User: The target is a DinB-like domain-containing protein from a Chloroflexota bacterium.

Target sequence: MNAVDVLMYGQREIESRIGRLRADDWVAIALGVWTTKDLVGHLGAFEARFADVLATFVGEPTVTDLLRVSPATFNDDQAAIRRDWPVDDVLSELRKAHERVMDFAARVAPDSWREVGTIPWYGPQYALDDLVAYTMYGHKREHAPQLQQVLERSGR

Starting minibinder: GKEDEFDDFVDLVAKLVMAVLKSNNPDITEDDAIDIILDSDDVSKFYNEVLGVDDDEEYMTDEQKKEFRKKLKKNLPKYENLPKYI

The two are predicted to dock like this:
């Protein structure tokens, strides 16, 4: 099991639940004031940002401005941008970003995953696989139960 | 070598255990988090692959899980302070 496998496992955790959602579930509250659509859009923003992180590791251009957005306001700003998107556009962002993630991840040199200090804004003692474990996998593991609660409240 | 690959695998699994342990459930224990991760079919399958076992459907034995748990517990403190979200 490597970081590429972990990226796939994390996505599997949320996609298994997303696939069970019906149209009326998307407008239900999933987390605080966020609807299910807001929560999935939040996951899509994280995926798109991580695809751009990986792009920098494999010599490809970034395609978003997400690496230039302040971490302190990222969640609120990105939620506001996506709030009026159709569900299909929110899903498309998440899934296309995940395709980019998996394509680039297969091209990252094996030793690069564990090299510390390669992501300056993440810290000099942390590596790309730390970001994978905590910000990608752990983030999806934290939000998967919130999707599950929506499904349970809807009788799924 | 194979020993380095196994050490990298142990470190990665320890990070996943720590990610589960740092979840919003304050009642989850270290052993609970390890059980969640070690009960994953993917972890069992990869454990056998790293050891050179070709059977994709073979799971870790209880003794293998016990030995792996000891190694994970030894490595978990290394990751207590990693940032969860940025």
């Amino acid at each position: 099991m490597n970081a590429v496998d972990v990226l796939m496992y994390g996505q599997r955790e949320i996609e298994s639940r997303i696939g069970r959602l019906r149209a009326d579930d998307w407008v239900a509250i999933a987390l605080g004031v966020w609807t299910t659509k807001d929560l999935v859009g939040h996951l899509g923003a994280f995926e798109a940002r991580f695809a751009d992180v990986l792009a920098t590791f494999v010599g490809e251009p970034t395609v978003t401005d997400l690496l230039r957005v302040s971490p302190a306001t990222f969640n609120d700003d990105q939620a506001a941008i996506r709030r009026d998107w159709p569900v299909d556009d929110v899903l498309s962002e998440l899934r296309k970003a995940h395709e980019r993630v998996m394509d680039f991840a297969a091209r990252v040199a094996p030793d690069s995953w564990r090299e510390v200090g390669t992501i300056p804004w993440y810290g000099p003692q942390y590596a790309l696989d730390d970001l994978v474990a905590y910000t990608m996998y752990g983030h999806k593991r934290e939000h998967a139960p919130q999707l599950q609660q929506v499904l349970e409240r809807s009788g799924r | 070598g194979k020993e380095d690959e196994f050490d990298d695998f142990v470190d990665l699994v320890a990070k996943l255990v720590m990610a589960v342990l740092k979840s919003n459930n304050p009642d989850i224990t270290e052993d609970d988090a390890i059980d969640i991760i070690l009960d994953s079919d993917d972890v069992s399958k990869f454990y056998n692959e790293v050891l050179g076992v070709d059977d994709d459907e073979e799971y870790m034995t209880d003794e293998q899980k016990k030995e792996f748990r000891k190694k994970l517990k030894k490595n978990l403190p290394k990751y207590e302070n990693l940032p969860k979200y940025i």

Model: All structures here are computed rather than measured, so every effect on binding is a prediction.

User: What does D8->Y/N24->E, in the binder's first helix, do?

Model: The pair is predicted to improve binding and becomes the best design so far. D8 forms a salt bridge with target R114, whereas Y8 lies against that arginine and hydrogen-bonds to target D129. E24 trades a hydrogen bond with target E142 for a salt bridge with R141. Binder D11 also loses its bridge to R114. Both new side chains suit their neighbors, but their contributions cannot be separated.

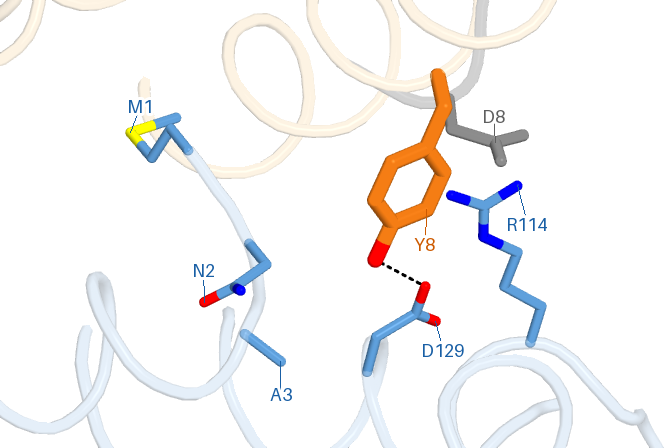
D8->Y near target R114 and D129, with the old side chain gray, the new one orange and target residues blue. The close-ups each come from a single predicted structure, whose polar contacts are dashed; only those that persist from model to model count as bonds in the text.

User: How about L12->I, in the same helix?

Model: It underperforms in silico. L12 touches target M1, N2 and V6, while isoleucine keeps only V6. Both are hydrophobic, so shape is the likely issue: isoleucine branches closer to the backbone.

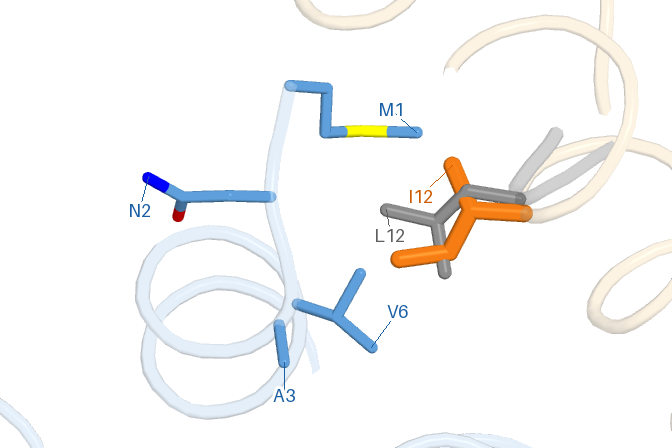
L12->I beside target M1, N2 and V6.

User: And L12->H/Y79->M?

Model: This ranks far worse, and the binder cannot be placed reliably on the target. Polar histidine may suit leucine's largely nonpolar site poorly. Y79, in the fourth helix, only grazes target Y134, but its replacement could matter too.

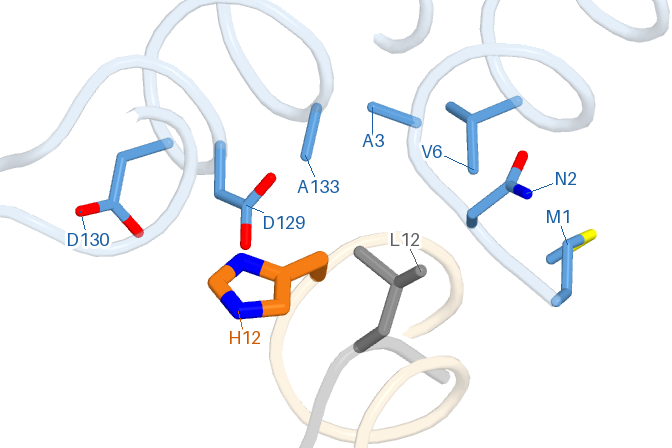
L12->H among target M1, V6 and A133.

User: What happens with L12->V/F46->W/L82->N/P83->S?

Model: Predicted binding is greatly reduced. The shorter V12 reaches only target M1, while W46 in the third helix adds target V6 and Y9 to its contacts with M1 and D5. In the binder's tail, N82 gains a hydrogen bond to target Y134 but leaves D130, and S83 gives up proline's contacts with target Y122 and Y126. The losses may outweigh the gains, though no single substitution can be blamed.

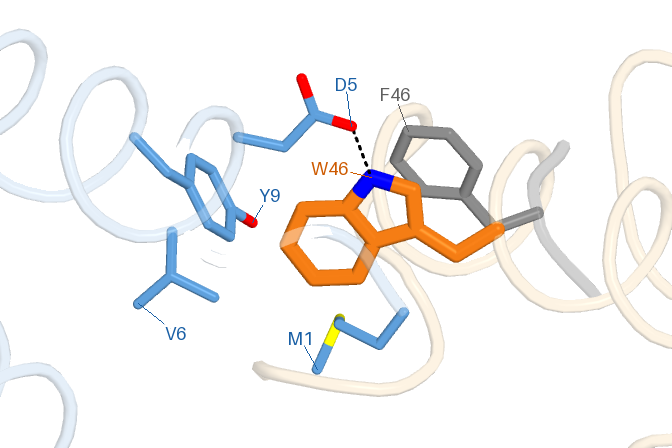
F46->W beside target M1, D5, V6 and Y9.

User: What about Y8->A/F9->N, in the first helix?

Model: The variant is predicted to bind more weakly. A8 hardly reaches target R114 and cannot hydrogen-bond to D129. N9 stays against target M1 and adds a hydrogen bond to its backbone, which apparently does not make up for removing two aromatic rings.

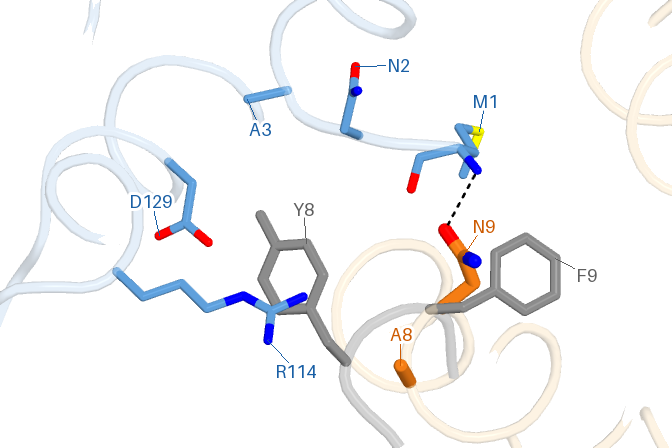
Y8->A/F9->N near target M1, R114 and D129.

User: How does L16->Y/S23->H/I37->M/Y79->V fare?

Model: It ranks much worse, and the binder shifts on the target. Y16 keeps target V6, A133 and Y137 but loses M1. H23 adds a hydrogen bond to target E142, M37 in the second helix loosens isoleucine's contact with Y137, and V79 loses a faint contact with Y134. Any of them could contribute.

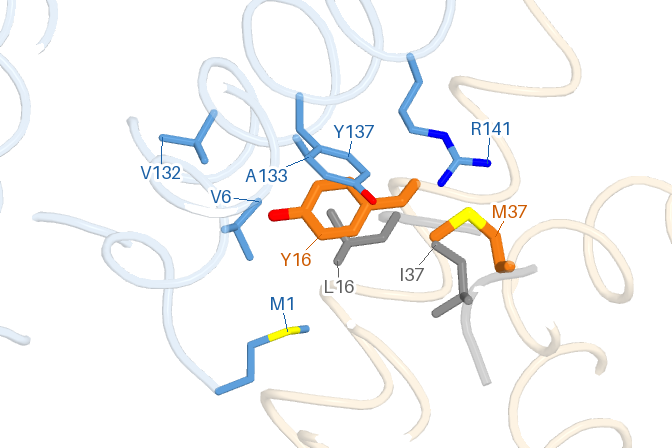
L16->Y/I37->M near target V6, A133, Y137 and R141.

User: And L16->Y alone?

Model: It is predicted to impair binding severely, leaving no dependable bound arrangement. L16 sits in a hydrophobic patch formed by target M1, V6, A133 and Y137, where tyrosine is probably too bulky or too polar. It could account for much of the previous round's drop.

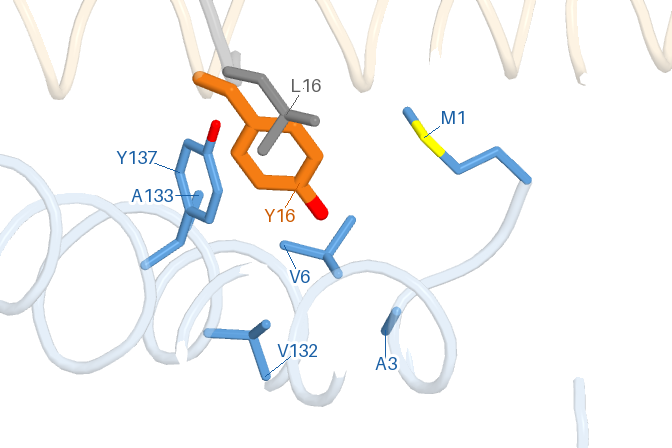
L16->Y among target M1, V6, A133 and Y137.

User: What comes of Y8->E/M18->Y, both in the first helix?

Model: The pair underperforms badly in silico. E8 forms a salt bridge with target R114 but loses the hydrogen bond to D129, and Y18 loses methionine's light touch on target Y134. Elsewhere, binder S23 leaves target E142, while binder E24 comes near that like charge. Tyrosine may suit position 8 better than an acid, though this round does not isolate it.

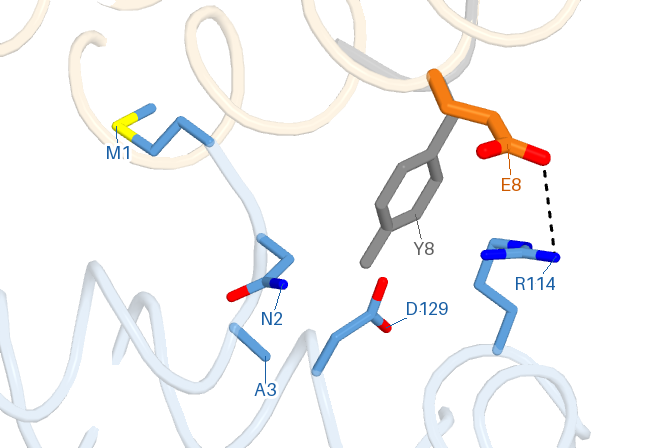
Y8->E near target R114 and D129.

User: What does F46->Y do in the third helix?

Model: Predicted binding is essentially unchanged, so F46 stays. Tyrosine keeps the contact with target M1 and drops the one with D5, which seems to matter little here.

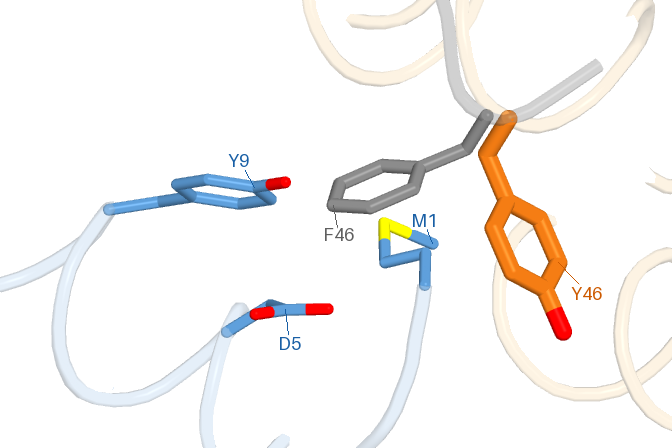
F46->Y beside target M1, D5 and Y9.

User: And K15->F/E24->K/N81->F/I86->V?

Model: This ranks far worse, with no trustworthy placement of the binder. F15 cannot form lysine's salt bridges with target D129 and D130, and K24 puts a positive charge where glutamate pairs with target R141. In the tail, N81 brushes target Y126 and I86 rests against R49 and W121 before substitution. The charge changes are plausible causes, but neither is tested alone.

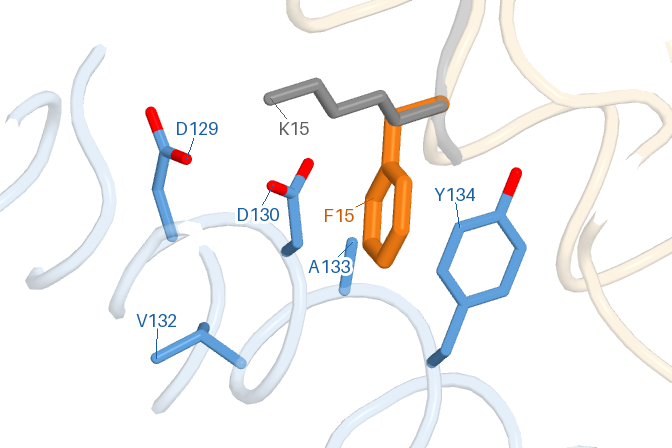
K15->F near target D129, D130 and A133, with the variant laid onto the earlier design's pose.

User: How about M18->W/S23->H/P83->M/K84->Y?

Model: It is predicted to bind much more weakly. W18 sits more firmly against target Y134, H23 adds target G138, and M83 keeps Y122 and Y126 while adding a backbone hydrogen bond. Y84 keeps its backbone bond to target T135 but loses lysine's salt bridge with E142. That loss, or a tail loosened without proline, may contribute, but the contacts do not clearly explain so large a drop.

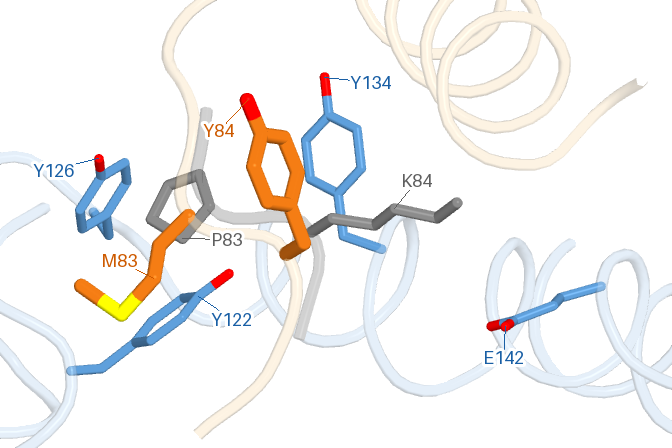
P83->M/K84->Y near target Y122, Y126 and E142.

User: What does S23->F do, late in the first helix?

Model: It strongly outperforms in silico and becomes the best design so far. Serine touches only target E142, whereas phenylalanine also covers Y134 and G138. Glycine has no side chain, so it probably leaves a hollow that a larger nonpolar group can fill. Binder E24 also settles against target R141 and P145, and binder Y85 gains a backbone hydrogen bond to target T135.

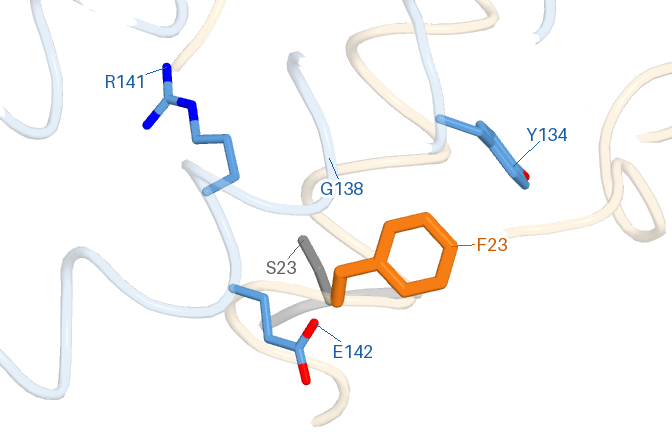
S23->F beside target Y134, G138 and E142.

User: And D11->Q/Y59->E?

Model: It ranks about the same and is not kept. Neither original residue has a lasting target contact. Q11, in the first helix, just skims target R114, and E59, in a loop, stays off the interface, which fits the neutral result.

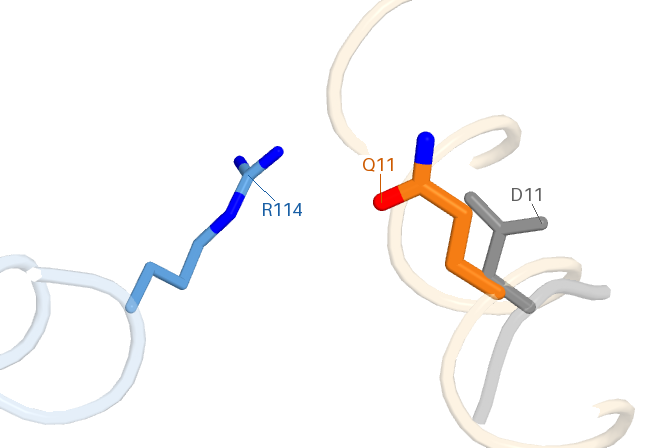
D11->Q near target R114.

User: What about F46->Y, now with F23 present?

Model: This time predicted binding is reduced. Tyrosine again keeps target M1 and loses D5. Elsewhere, binder K22, F23 and L82 lose contact with target Y134, E142 and D130, respectively. The D5 loss is harmless in the earlier background, so the local contacts do not explain the difference.

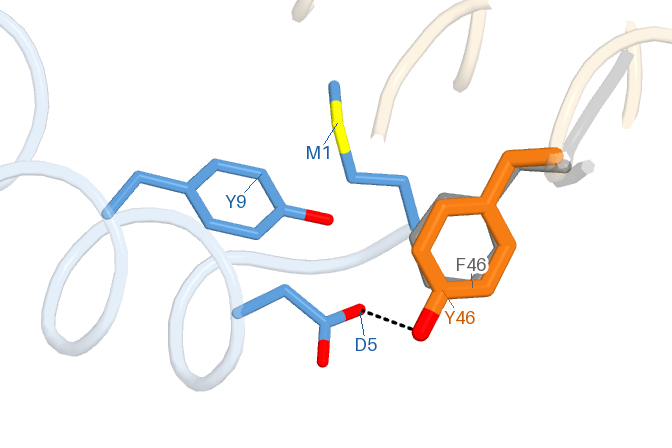
F46->Y next to target M1, D5 and Y9.

User: And F46->A?

Model: Predicted binding holds about level, and the best design so far stands. Alanine still touches target M1 while losing D5, and binder A19 slips away from target Y137. The ring at position 46 appears dispensable.

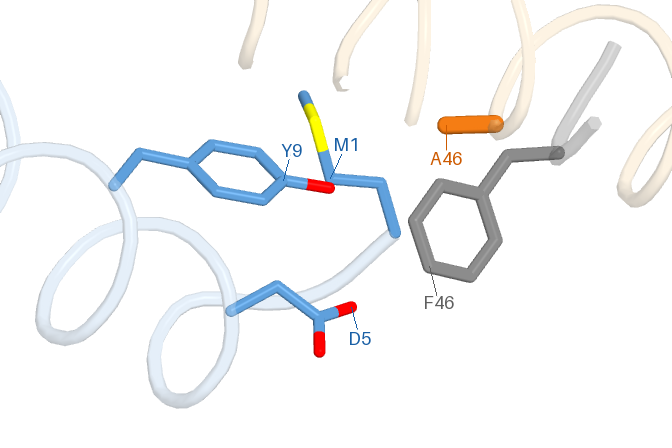
F46->A beside target M1, D5 and Y9.

User: What does D11->Q/F23->L/F46->A/K71->Q do?

Model: The combination is predicted to bind more tightly and is kept. L23 still covers target Y134 and G138 but leaves E142, and A46 retains only target M1. Position 11 and position 71, in the fourth helix, make no lasting target contact before or after. Target Y134 exchanges binder M18, A19 and K22 for K15 and P83, and binder N81 gains a backbone hydrogen bond to target Y126. The binder may be seated slightly better, but no one substitution can take the credit.

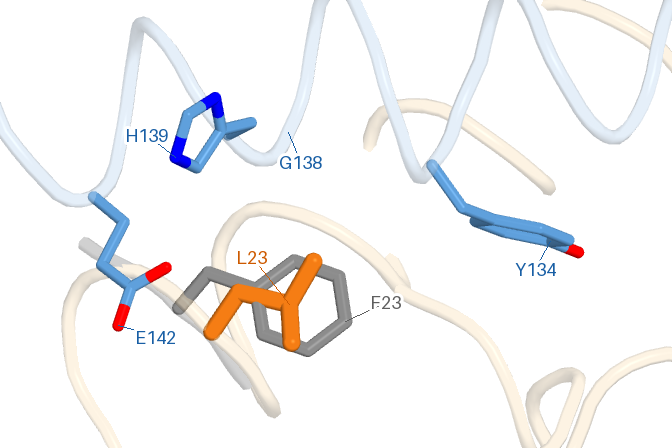
F23->L beside target Y134, G138 and E142.

User: Which design is best overall?

Model: That last one, carrying D8->Y/D11->Q/S23->L/N24->E/F46->A/K71->Q. It ranks far better than the start, and its interface is predicted with confidence.

Its sequence: GKEDEFDYFVQLVAKLVMAVLKLENPDITEDDAIDIILDSDDVSKAYNEVLGVDDDEEYMTDEQKKEFRKQLKKNLPKYENLPKYI

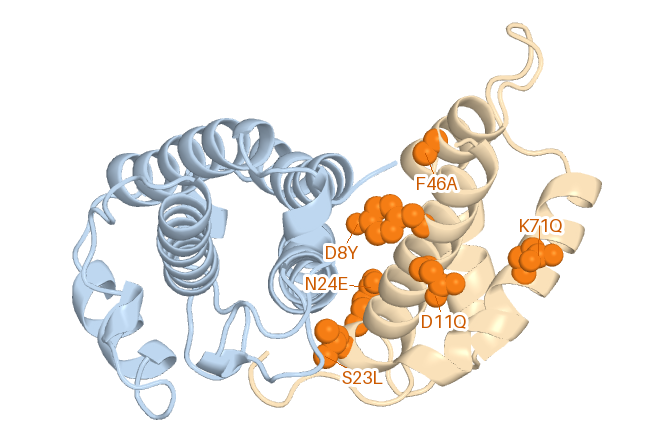
The whole final complex, with the target pale blue, the binder pale orange and side chains that differ from the start as orange spheres.

User: What does this target want from a binder?

Model: The predictions favor a first helix with well-fitted nonpolar side chains: L12 against target M1, N2 and V6, L16 against V6, A133 and Y137, and leucine or phenylalanine at 23 over Y134 and G138. Around them, the favored designs place Y8 by target R114 and D129, K15 by the acidic D129 and D130, and E24 by the basic R141, though these three are tested only in combinations.

Binder D42 pairs with target R12, and the tail lays L82, P83 and Y85 along the target's aromatic W121, Y122, Y126 and Y134. Position 46 can be small, and position 11 tolerates glutamine.

The predictions argue against isoleucine at 12 and tyrosine at 16. Less directly, they also disfavor losing the charge pairs at 15 and 24, the aromatic rings at 8 and 9, or the proline at 83.